# A minibinder against a Vagococcus N-acetyltransferase

The binder covers a helical face of this Vagococcus N-acetyltransferase, where hydrophobic side chains lie among charged and polar ones, and reaches onto nearby loops and strands.

Target sequence: MTSTTINLRKITHNDHSFIKKLLTNPNLMMTGWGKIFTEDDVHLWINKILTGYQQDGFSYFLVSSAISEPIGIAGLISTTIQGQDYVEVAYIIDEPFQGKGIATIVVKQLITEAFTTYNLSELAIQCALHHTASQRVAQKCGARFAFNYERSQHDQLVPYHVYLIHPVKLKR

Starting binder: MLTEAEVDAKVREYYALEARVRARAAAAGIDPDIEDWTQGATPEERARLDELLRLYFQNRIRGRWF

Structure prediction before any mutation:
């Protein structure tokens, strides 16, 4: 059986239309009430992603199928949690491709690249307490709960779970 | 926090600077839509671009994350 091959490549400004469609979809933003990205939002966001490649060698990537059909975005993002530096895994999978185990496949690919290509030794996944789907993906990928913290959002403290992933040597 | 007018002014500044840097990169044979267009930036220009970008996202994406 041919495995589902998911390709990750760097985002360029040629991806603007797909990224805009993705970031203006309220169902993907988990509220259905998110801000609709303007042209400035999309352009400047892409420039922020490009800065990440220069600074870290990684950022959000475009997720595509074996036939170059765009599926979503996913990446490794330098971030700070409670004053400590982490690299986190983040992703958005477009609606037609949800419910097929693709997020787990993509996250596992990013974990492998992080530990091999980028020589990282730890990854984080941050999940809002009420977002059970992202917690399940973290668990399927071998992440272990490490701690929680509260994050200020919209003048409210929102609880987050932080999961950590470390290299596991599995050789046959 | 910046007002809407202040953010708009900083976006215009960012675009003006980006256009100059992209043109310089293109003159050096770099495709600014595919490659790292900031290769055309001086260190001062790069620092200003990064600052303007930081201010934009601090004022645009308050309290909500992707």
């Amino acid at each position: 059986m041919t495995s589902t091959t998911i390709n990750l490549r760097k985002i360029t400004h040629n991806d603007h239309s797909f990224i805009k469609k993705l970031l203006t979809n309220p169902n993907l933003m988990m509220t259905g009430w998110g801000k609709i990205f303007t042209e400035d939002d999309v352009h400047l966001w892409i420039n922020k992603i490009l800065t990440g490649y220069q600074q870290d060698g990684f950022s959000y990537f475009l997720v595509s199928s074996a036939i170059s059909e765009p599926i979503g975005i996913a990446g490794l993002i330098s971030t700070t949690i409670q004053g400590q530096d982490y690299v986190e895994v983040a992703y958005i999978i477009d609606e037609p491709f949800q419910g097929k185990g693709i997020a787990t496949i993509v996250v596992k690919q990013l974990i492998t690249e992080a530990f091999t290509t980028y020589n990282l030794s730890e990854l984080a996944i941050q999940c809002a307490l009420h977002h059970t789907a992202s917690q399940r993906v973290a668990q399927k990928c071998g992440a272990r709960f490490a701690f929680n913290y509260e994050r200020s959002q919209h003048d409210q403290l929102v609880p987050y779970h932080v999961y950590l992933i470390h290299p596991v040597k599995l050789k046959r | 926090m910046l007002t809407e007018a202040e953010v708009d002014a900083k976006v215009r500044e960012y675009y003006a600077l980006e256009a100059r840097v992209r043109a310089r990169a293109a003159a050096a044979g770099i495709d600014p839509d595919i490659e790292d267009w900031t290769q055309g930036a001086t260190p001062e220009e790069r620092a200003r671009l990064d600052e303007l970008l930081r201010l934009y996202f601090q004022n645009r994406i308050r309290g909500r994350w992707f």

All structures and binding effects here, however plausible, are computed rather than measured. Each trial mutates the parent, meaning the best binder so far.

## Trial 1: Tyr15 to Gln, Asp50 to Asn

How do these mutations change predicted affinity?

Prediction: It falls.

In the binder's first helix, Tyr15 hydrogen-bonds to target Asp40 and rests against target His43, whereas glutamine finds no lasting partner. Binder Asn50, in the second helix, gains a hydrogen bond to target Thr51, apparently too little compensation.

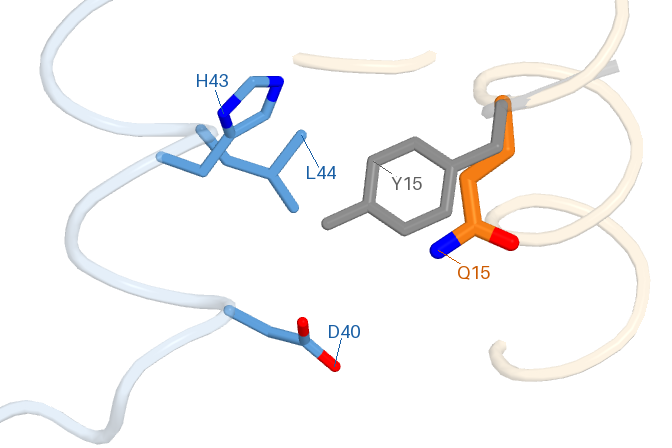
Tyr15 (gray) to Gln (orange), with target Asp40, His43 and Leu44 in blue. Dashes in these pictures mark polar contacts in a single prediction; the discussion ignores those that don't recur across predictions.

## Trial 2: Glu18 to Asn

Does Glu18 to Asn make a better or a worse binder?

Prediction: A much worse one.

From the binder's first helix, Glu18 hydrogen-bonds to target His43 and Asn47. Asparagine, shorter and uncharged, may fail to bridge them, but the variant has no reliable modelled placement to confirm this.

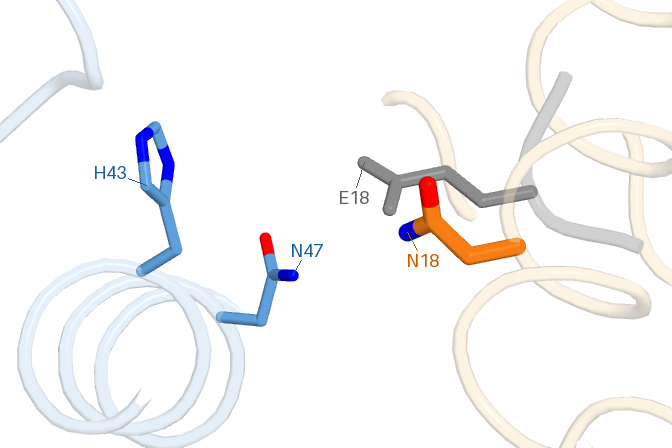
Glu18 to Asn, with target His43 and Asn47.

## Trial 3: Tyr56 to Lys

Is binding better or worse than the parent's after Tyr56 to Lys?

Prediction: Far worse.

Tyr56, on the binder's second helix, lies against target Leu44 and hydrogen-bonds to both the side chain and backbone of target Asp41. The variant's position is uncertain, but a flexible positive chain seems a poor replacement for the ring, even beside an acid.

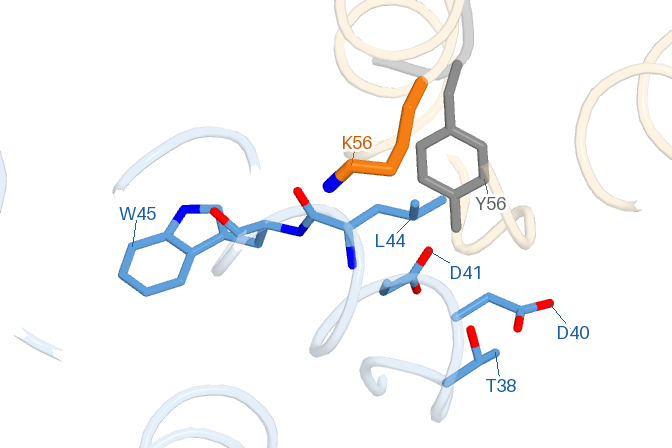
Tyr56 to Lys, overlaid on the parent's pose, with target Asp41 and Leu44.

## Trial 4: Glu18 to Tyr

Which binds more tightly, this variant or the parent?

Prediction: The parent, by a wide margin.

No convincing complex emerges. Since both a smaller and a bulkier residue fare badly, glutamate's reach and charge probably suit target His43 and Asn47.

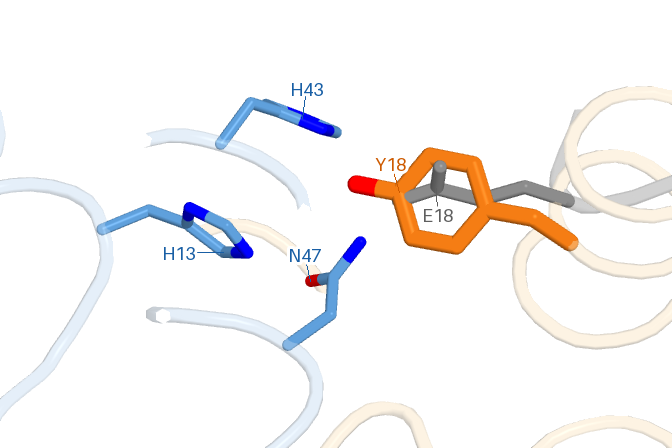
Glu18 to Tyr, with target His13, His43 and Asn47.

## Trial 5: Arg62 to Leu, Gly63 to Gln

Do these mutations leave binding unaffected?

Prediction: No, binding drops.

Neither original residue, in the binder's tail, holds a lasting contact. Leucine now grazes target Arg151 and glutamine meets target Trp33. These gains do not explain the drop, though losing glycine's flexibility might.

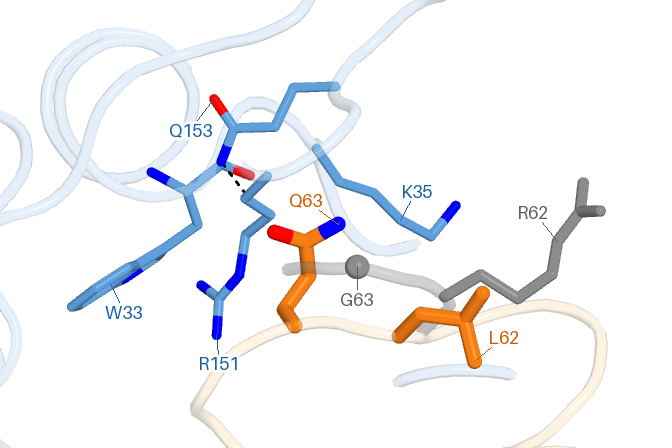
Arg62 to Leu and Gly63 to Gln, with the parent overlaid on the new pose, near target Trp33 and Arg151.

## Trial 6: Ile34 to Leu, Arg60 to Trp

What happens to predicted affinity with this pair?

Prediction: It falls sharply.

Ile34, in the loop between the binder's helices, only brushes target Thr12 and Asn14, while Arg60, in its second helix, forms a salt bridge with target Asp41. Tryptophan cannot keep that bridge, but with two mutations and no dependable pose, the cause stays open.

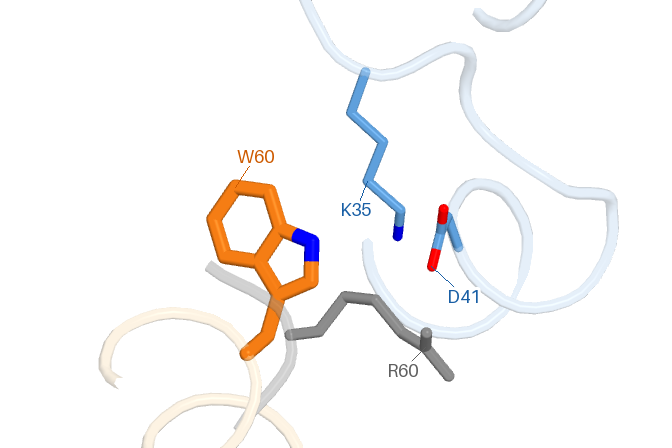
Arg60 to Trp, overlaid on the parent's pose, with target Lys35 and Asp41.

## Trial 7: Arg62 to Lys, Trp65 to Tyr

Is the binder better or worse with these mutations?

Prediction: Better.

In the binder's tail, Trp65 has no steady partner, whereas tyrosine settles against target Trp33 and Phe37. Binder position 62 stays unengaged. The smaller ring may fit this aromatic patch better, though the trial does not separate the mutations. Both carry forward into the new parent.

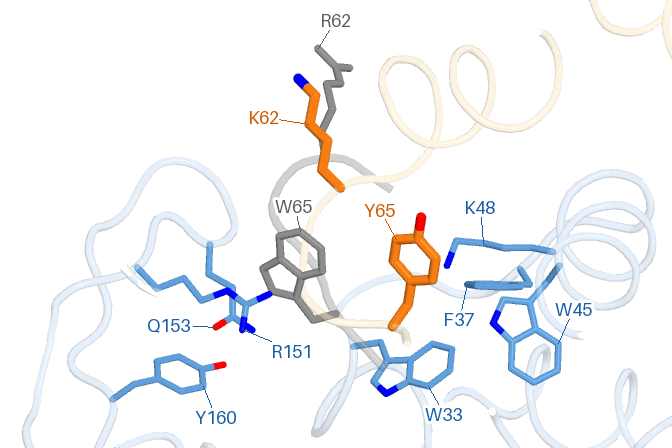
Arg62 to Lys and Trp65 to Tyr, with target Trp33, Phe37 and Arg151.

## Trial 8: Tyr56 to Ala

Does Tyr56 to Ala leave binding better or worse than the parent's?

Prediction: Much worse.

Alanine loses the hydrogen bond to target Asp41 and scarcely reaches target Leu44. Binder Tyr14, Tyr15 and Leu53 also lose contacts, suggesting that the ring helps seat both helices.

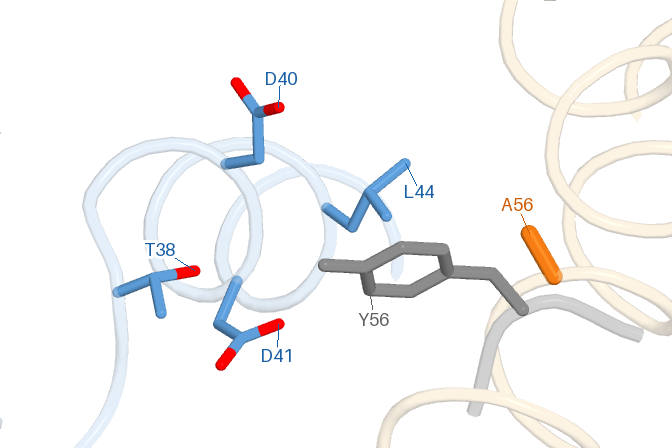
Tyr56 to Ala, with target Asp40, Asp41 and Leu44.

## Trial 9: Ile34 to Thr, Tyr65 to Trp

Which holds the target more tightly, variant or parent?

Prediction: The parent does.

Threonine keeps the loop's glancing contact with target Thr12 and Asn14. The restored tryptophan touches target Trp33, Trp45 and Lys48 but gives up target Phe37. This fits a preference for tyrosine, although the loop mutation may contribute.

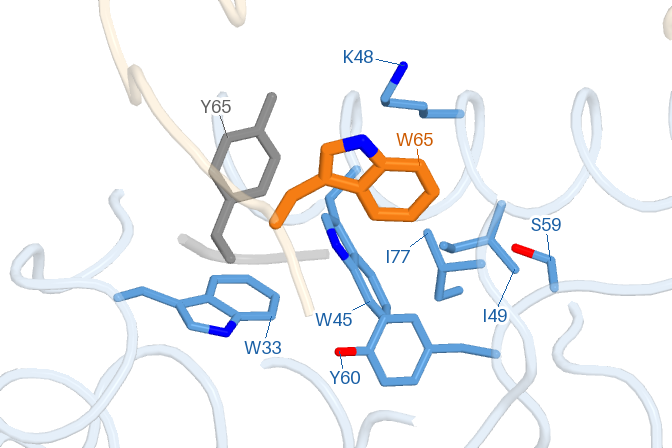
Tyr65 to Trp, with target Trp33, Trp45 and Lys48.

## Trial 10: Tyr56 to Leu

Is it true that Tyr56 to Leu leaves binding unaffected?

Prediction: No, binding weakens.

Leucine keeps contact with target Leu44 but cannot hydrogen-bond to target Asp41. New salt bridges from binder Arg60 to target Asp40 and Asp41 seem insufficient compensation. The loss is smaller than with alanine or lysine, so hydrophobic bulk probably does part of tyrosine's job.

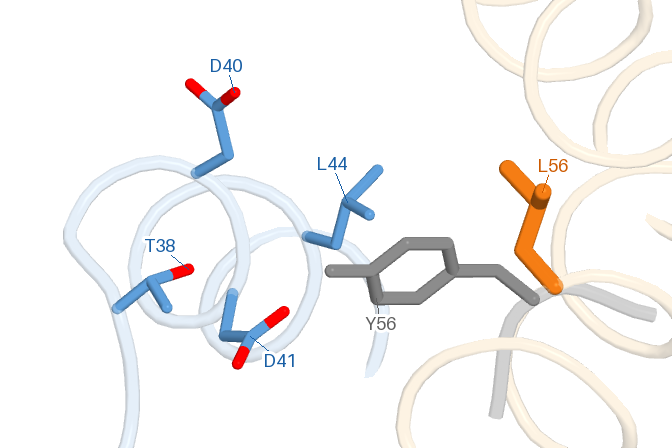
Tyr56 to Leu, with target Asp40, Asp41 and Leu44.

## Trial 11: Pro32 to Gln

How does predicted affinity respond to Pro32 to Gln?

Prediction: It falls steeply.

Binder Pro32 only skims target His13, and glutamine makes no lasting contact. So small a difference does not explain the result. Proline's rigid ring may hold the connecting loop in shape.

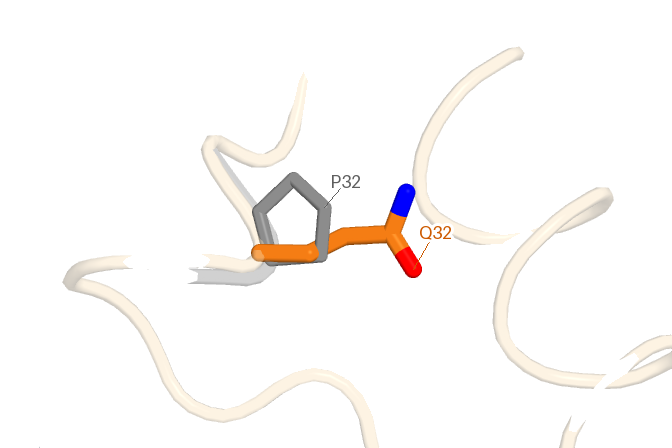
Pro32 to Gln, with no target residue close enough to draw.

## Trial 12: Asp36 to Asn, Arg64 to Leu

Do these mutations yield a better or a worse binder?

Prediction: A worse binder.

In the binder's tail, Arg64 forms a salt bridge with target Glu88 and hydrogen-bonds to the backbone of target Gln126; leucine instead leans on target Trp33. In the binder's loop, the hydrogen bond from position 36 moves from target Gln54 to the backbone of target Leu50. Binder Asp33 also loses backbone bonds. Either mutation could be responsible.

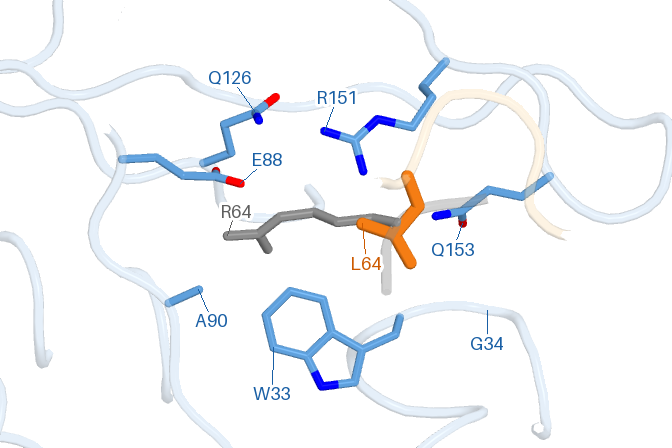
Arg64 to Leu, with target Trp33, Glu88, Gln126 and Arg151.

## Trial 13: Tyr65 to Gln

Does this variant bind better or worse than the parent?

Prediction: Worse.

Glutamine leaves target Trp33 and Phe37 and merely grazes target Glu88. This single mutation supports a role for binder Tyr65 itself, probably because a ring covers aromatic surfaces better than a flexible amide does.

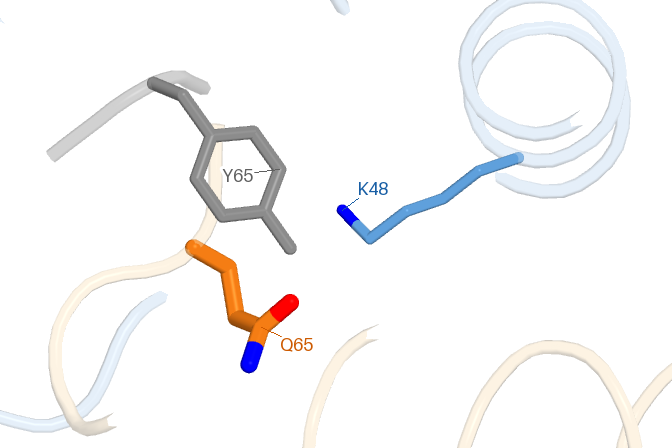
Tyr65 to Gln, with the parent overlaid on the new pose, near target Lys48.

## Trial 14: Phe57 to Pro

Which is the tighter binder, this variant or the parent?

Prediction: The parent, by far.

Binder Phe57 nestles among target Leu44, Trp45 and Lys48. Proline removes that aromatic surface and probably distorts the second helix, since it lacks a backbone hydrogen-bond donor. The variant cannot be placed reliably.

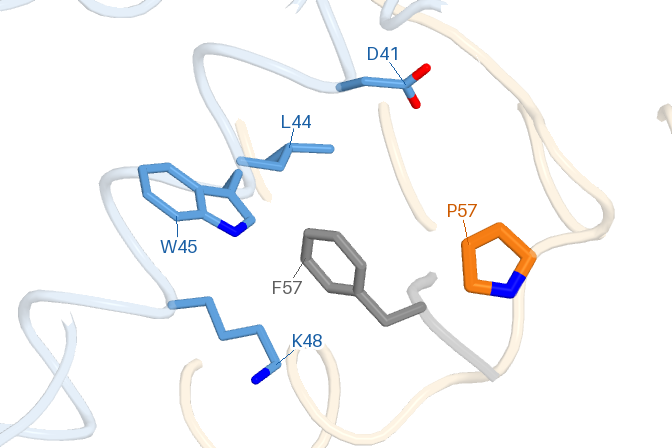
Phe57 to Pro, overlaid on the parent's pose, with target Leu44, Trp45 and Lys48.

## Trial 15: Ile34 to Ser

Is binding unchanged by Ile34 to Ser?

Prediction: No, binding rises.

Both residues touch target Thr12 and Asn14 only lightly, so contacts do not explain the gain. A small polar side chain may suit this loop better. Serine carries forward, joining Lys62 and Tyr65 in the new parent.

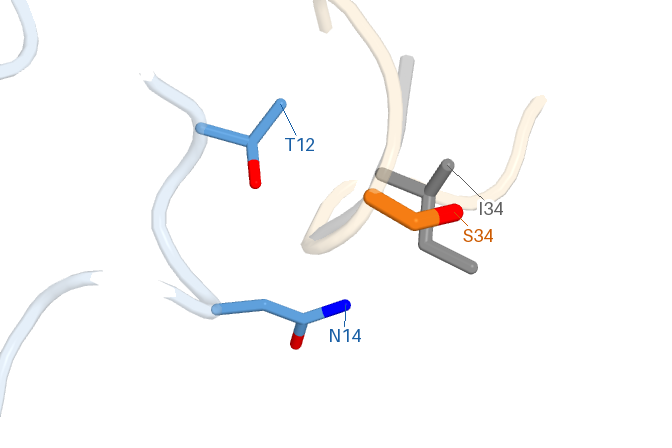
Ile34 to Ser, with target Thr12 and Asn14.

## Trial 16: Asp33 to Glu

What does Asp33 to Glu do to predicted affinity?

Prediction: It holds about steady.

This binder loop residue hydrogen-bonds to target Thr12, His13 and Asn14 through its backbone. Glutamate keeps those bonds, which likely explains why the extra length matters little. The parent retains aspartate.

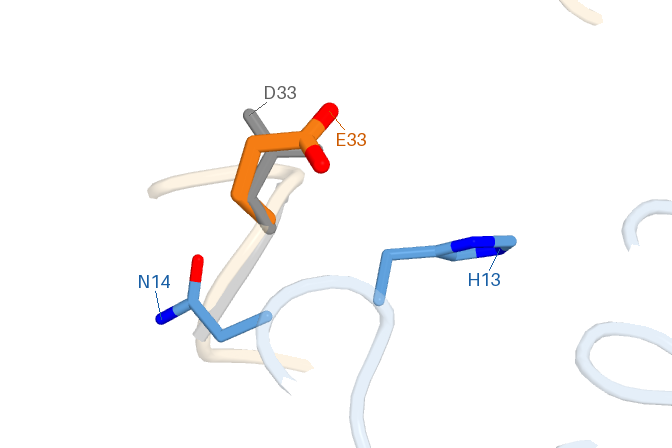
Asp33 to Glu, with target His13 and Asn14.

## Trial 17: Tyr56 to Arg, Phe66 to Leu

Does this pair improve or worsen the binder?

Prediction: It worsens it greatly.

The binder loses Tyr56's ring beside target Asp41 and Leu44, and its terminal ring against target Trp45 and Tyr60. No trustworthy pose results. Earlier trials make binder position 56 a likely cause, but the tail mutation's share is unknown.

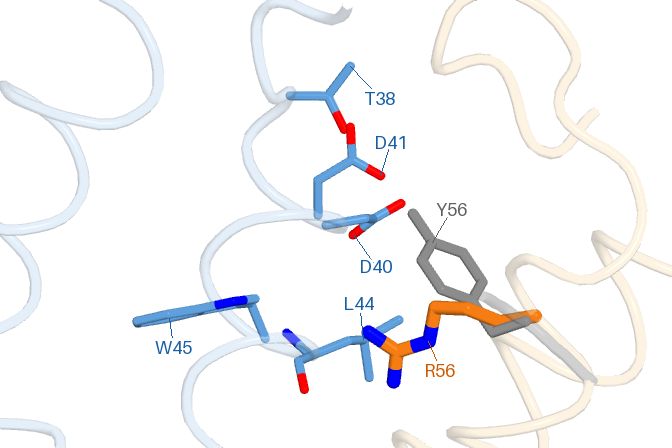
Tyr56 to Arg, overlaid on the parent's pose, with target Asp41, Leu44 and Trp45.

## Trial 18: Glu35 to Asp, Arg60 to Gln

Is binding better or worse than the parent's after these mutations?

Prediction: Far worse.

Binder position 35, previously unengaged, now meets target Leu50 and Gln54, while binder Asp33 loses its backbone bonds to target Thr12, His13 and Asn14. Binder Arg60 only brushes target Lys35 and Asp41 in this parent; glutamine hydrogen-bonds to that lysine. A shifted loop may be the cost, but neither mutation is tested alone.

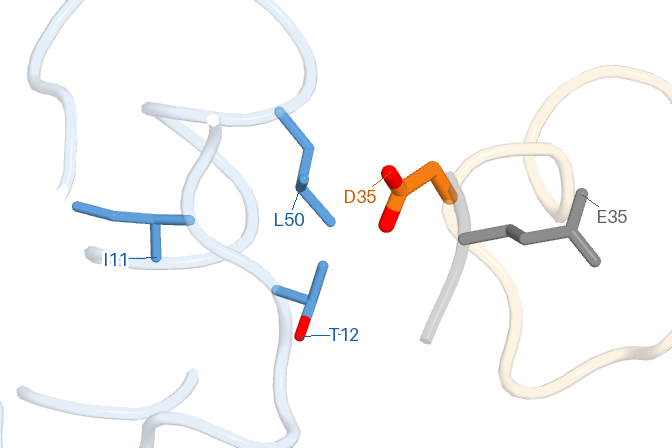
Glu35 to Asp, with target Ile11, Thr12 and Leu50.

## Trial 19: Phe57 to Asp

Which binds more tightly, the parent or this variant?

Prediction: The parent, by a large margin.

Contacts with target Leu44, Trp45 and Lys48 disappear, and the binder sits differently, with aspartate against target His130. Burying a charge in that largely hydrophobic patch is probably too costly.

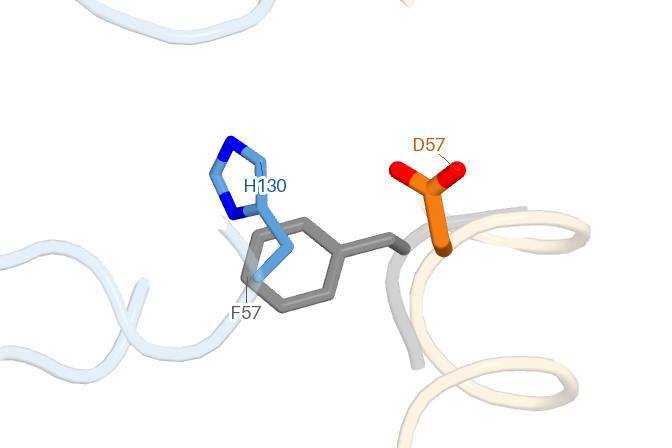
Phe57 to Asp, with the parent overlaid on the new pose, near target His130.

## The final design: Ile34 to Ser, Arg62 to Lys, Trp65 to Tyr

The best design overall comes from trial 15 and is predicted to bind better than the start, with a confidently modelled interface.

Final binder: MLTEAEVDAKVREYYALEARVRARAAAAGIDPDSEDWTQGATPEERARLDELLRLYFQNRIKGRYF

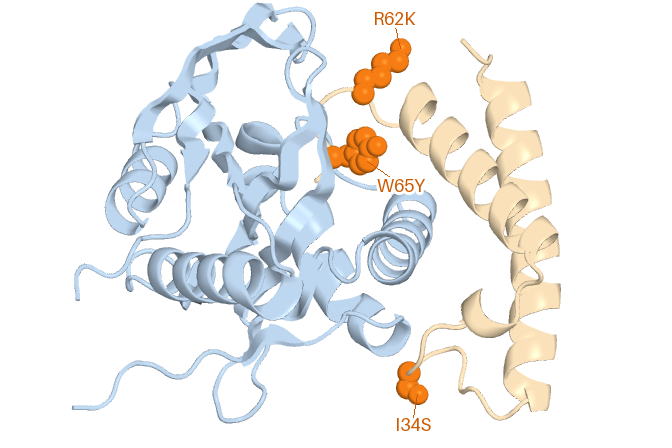
The final complex, target pale blue and binder pale orange, with side chains that differ from the start as orange spheres.

## What this target wants from a binder

The predictions favor aromatic side chains around target Leu44: binder Phe57 for hydrophobic contact, and binder Tyr56 for a ring whose hydroxyl also reaches target Asp41. On the binder's first helix, they favor Glu18 bridging target His43 and Asn47 and, less certainly, Tyr15 beside target Asp40.

In the binder's tail, they favor Tyr65, which meets target Trp33 and Phe37 when introduced, although that contact is not steady in the final model. Binder Arg64 near target Glu88, and binder Phe66 against target Trp45 and Tyr60, may also help, but neither is tested alone. In the binder's connecting loop, they favor Pro32, Ser34 and, apparently, intact backbone bonds from position 33, where either acid serves.

The predictions argue against trading the central rings for small or charged residues or proline, and against assuming that a new contact is a gain or that a residue with little contact is free to change.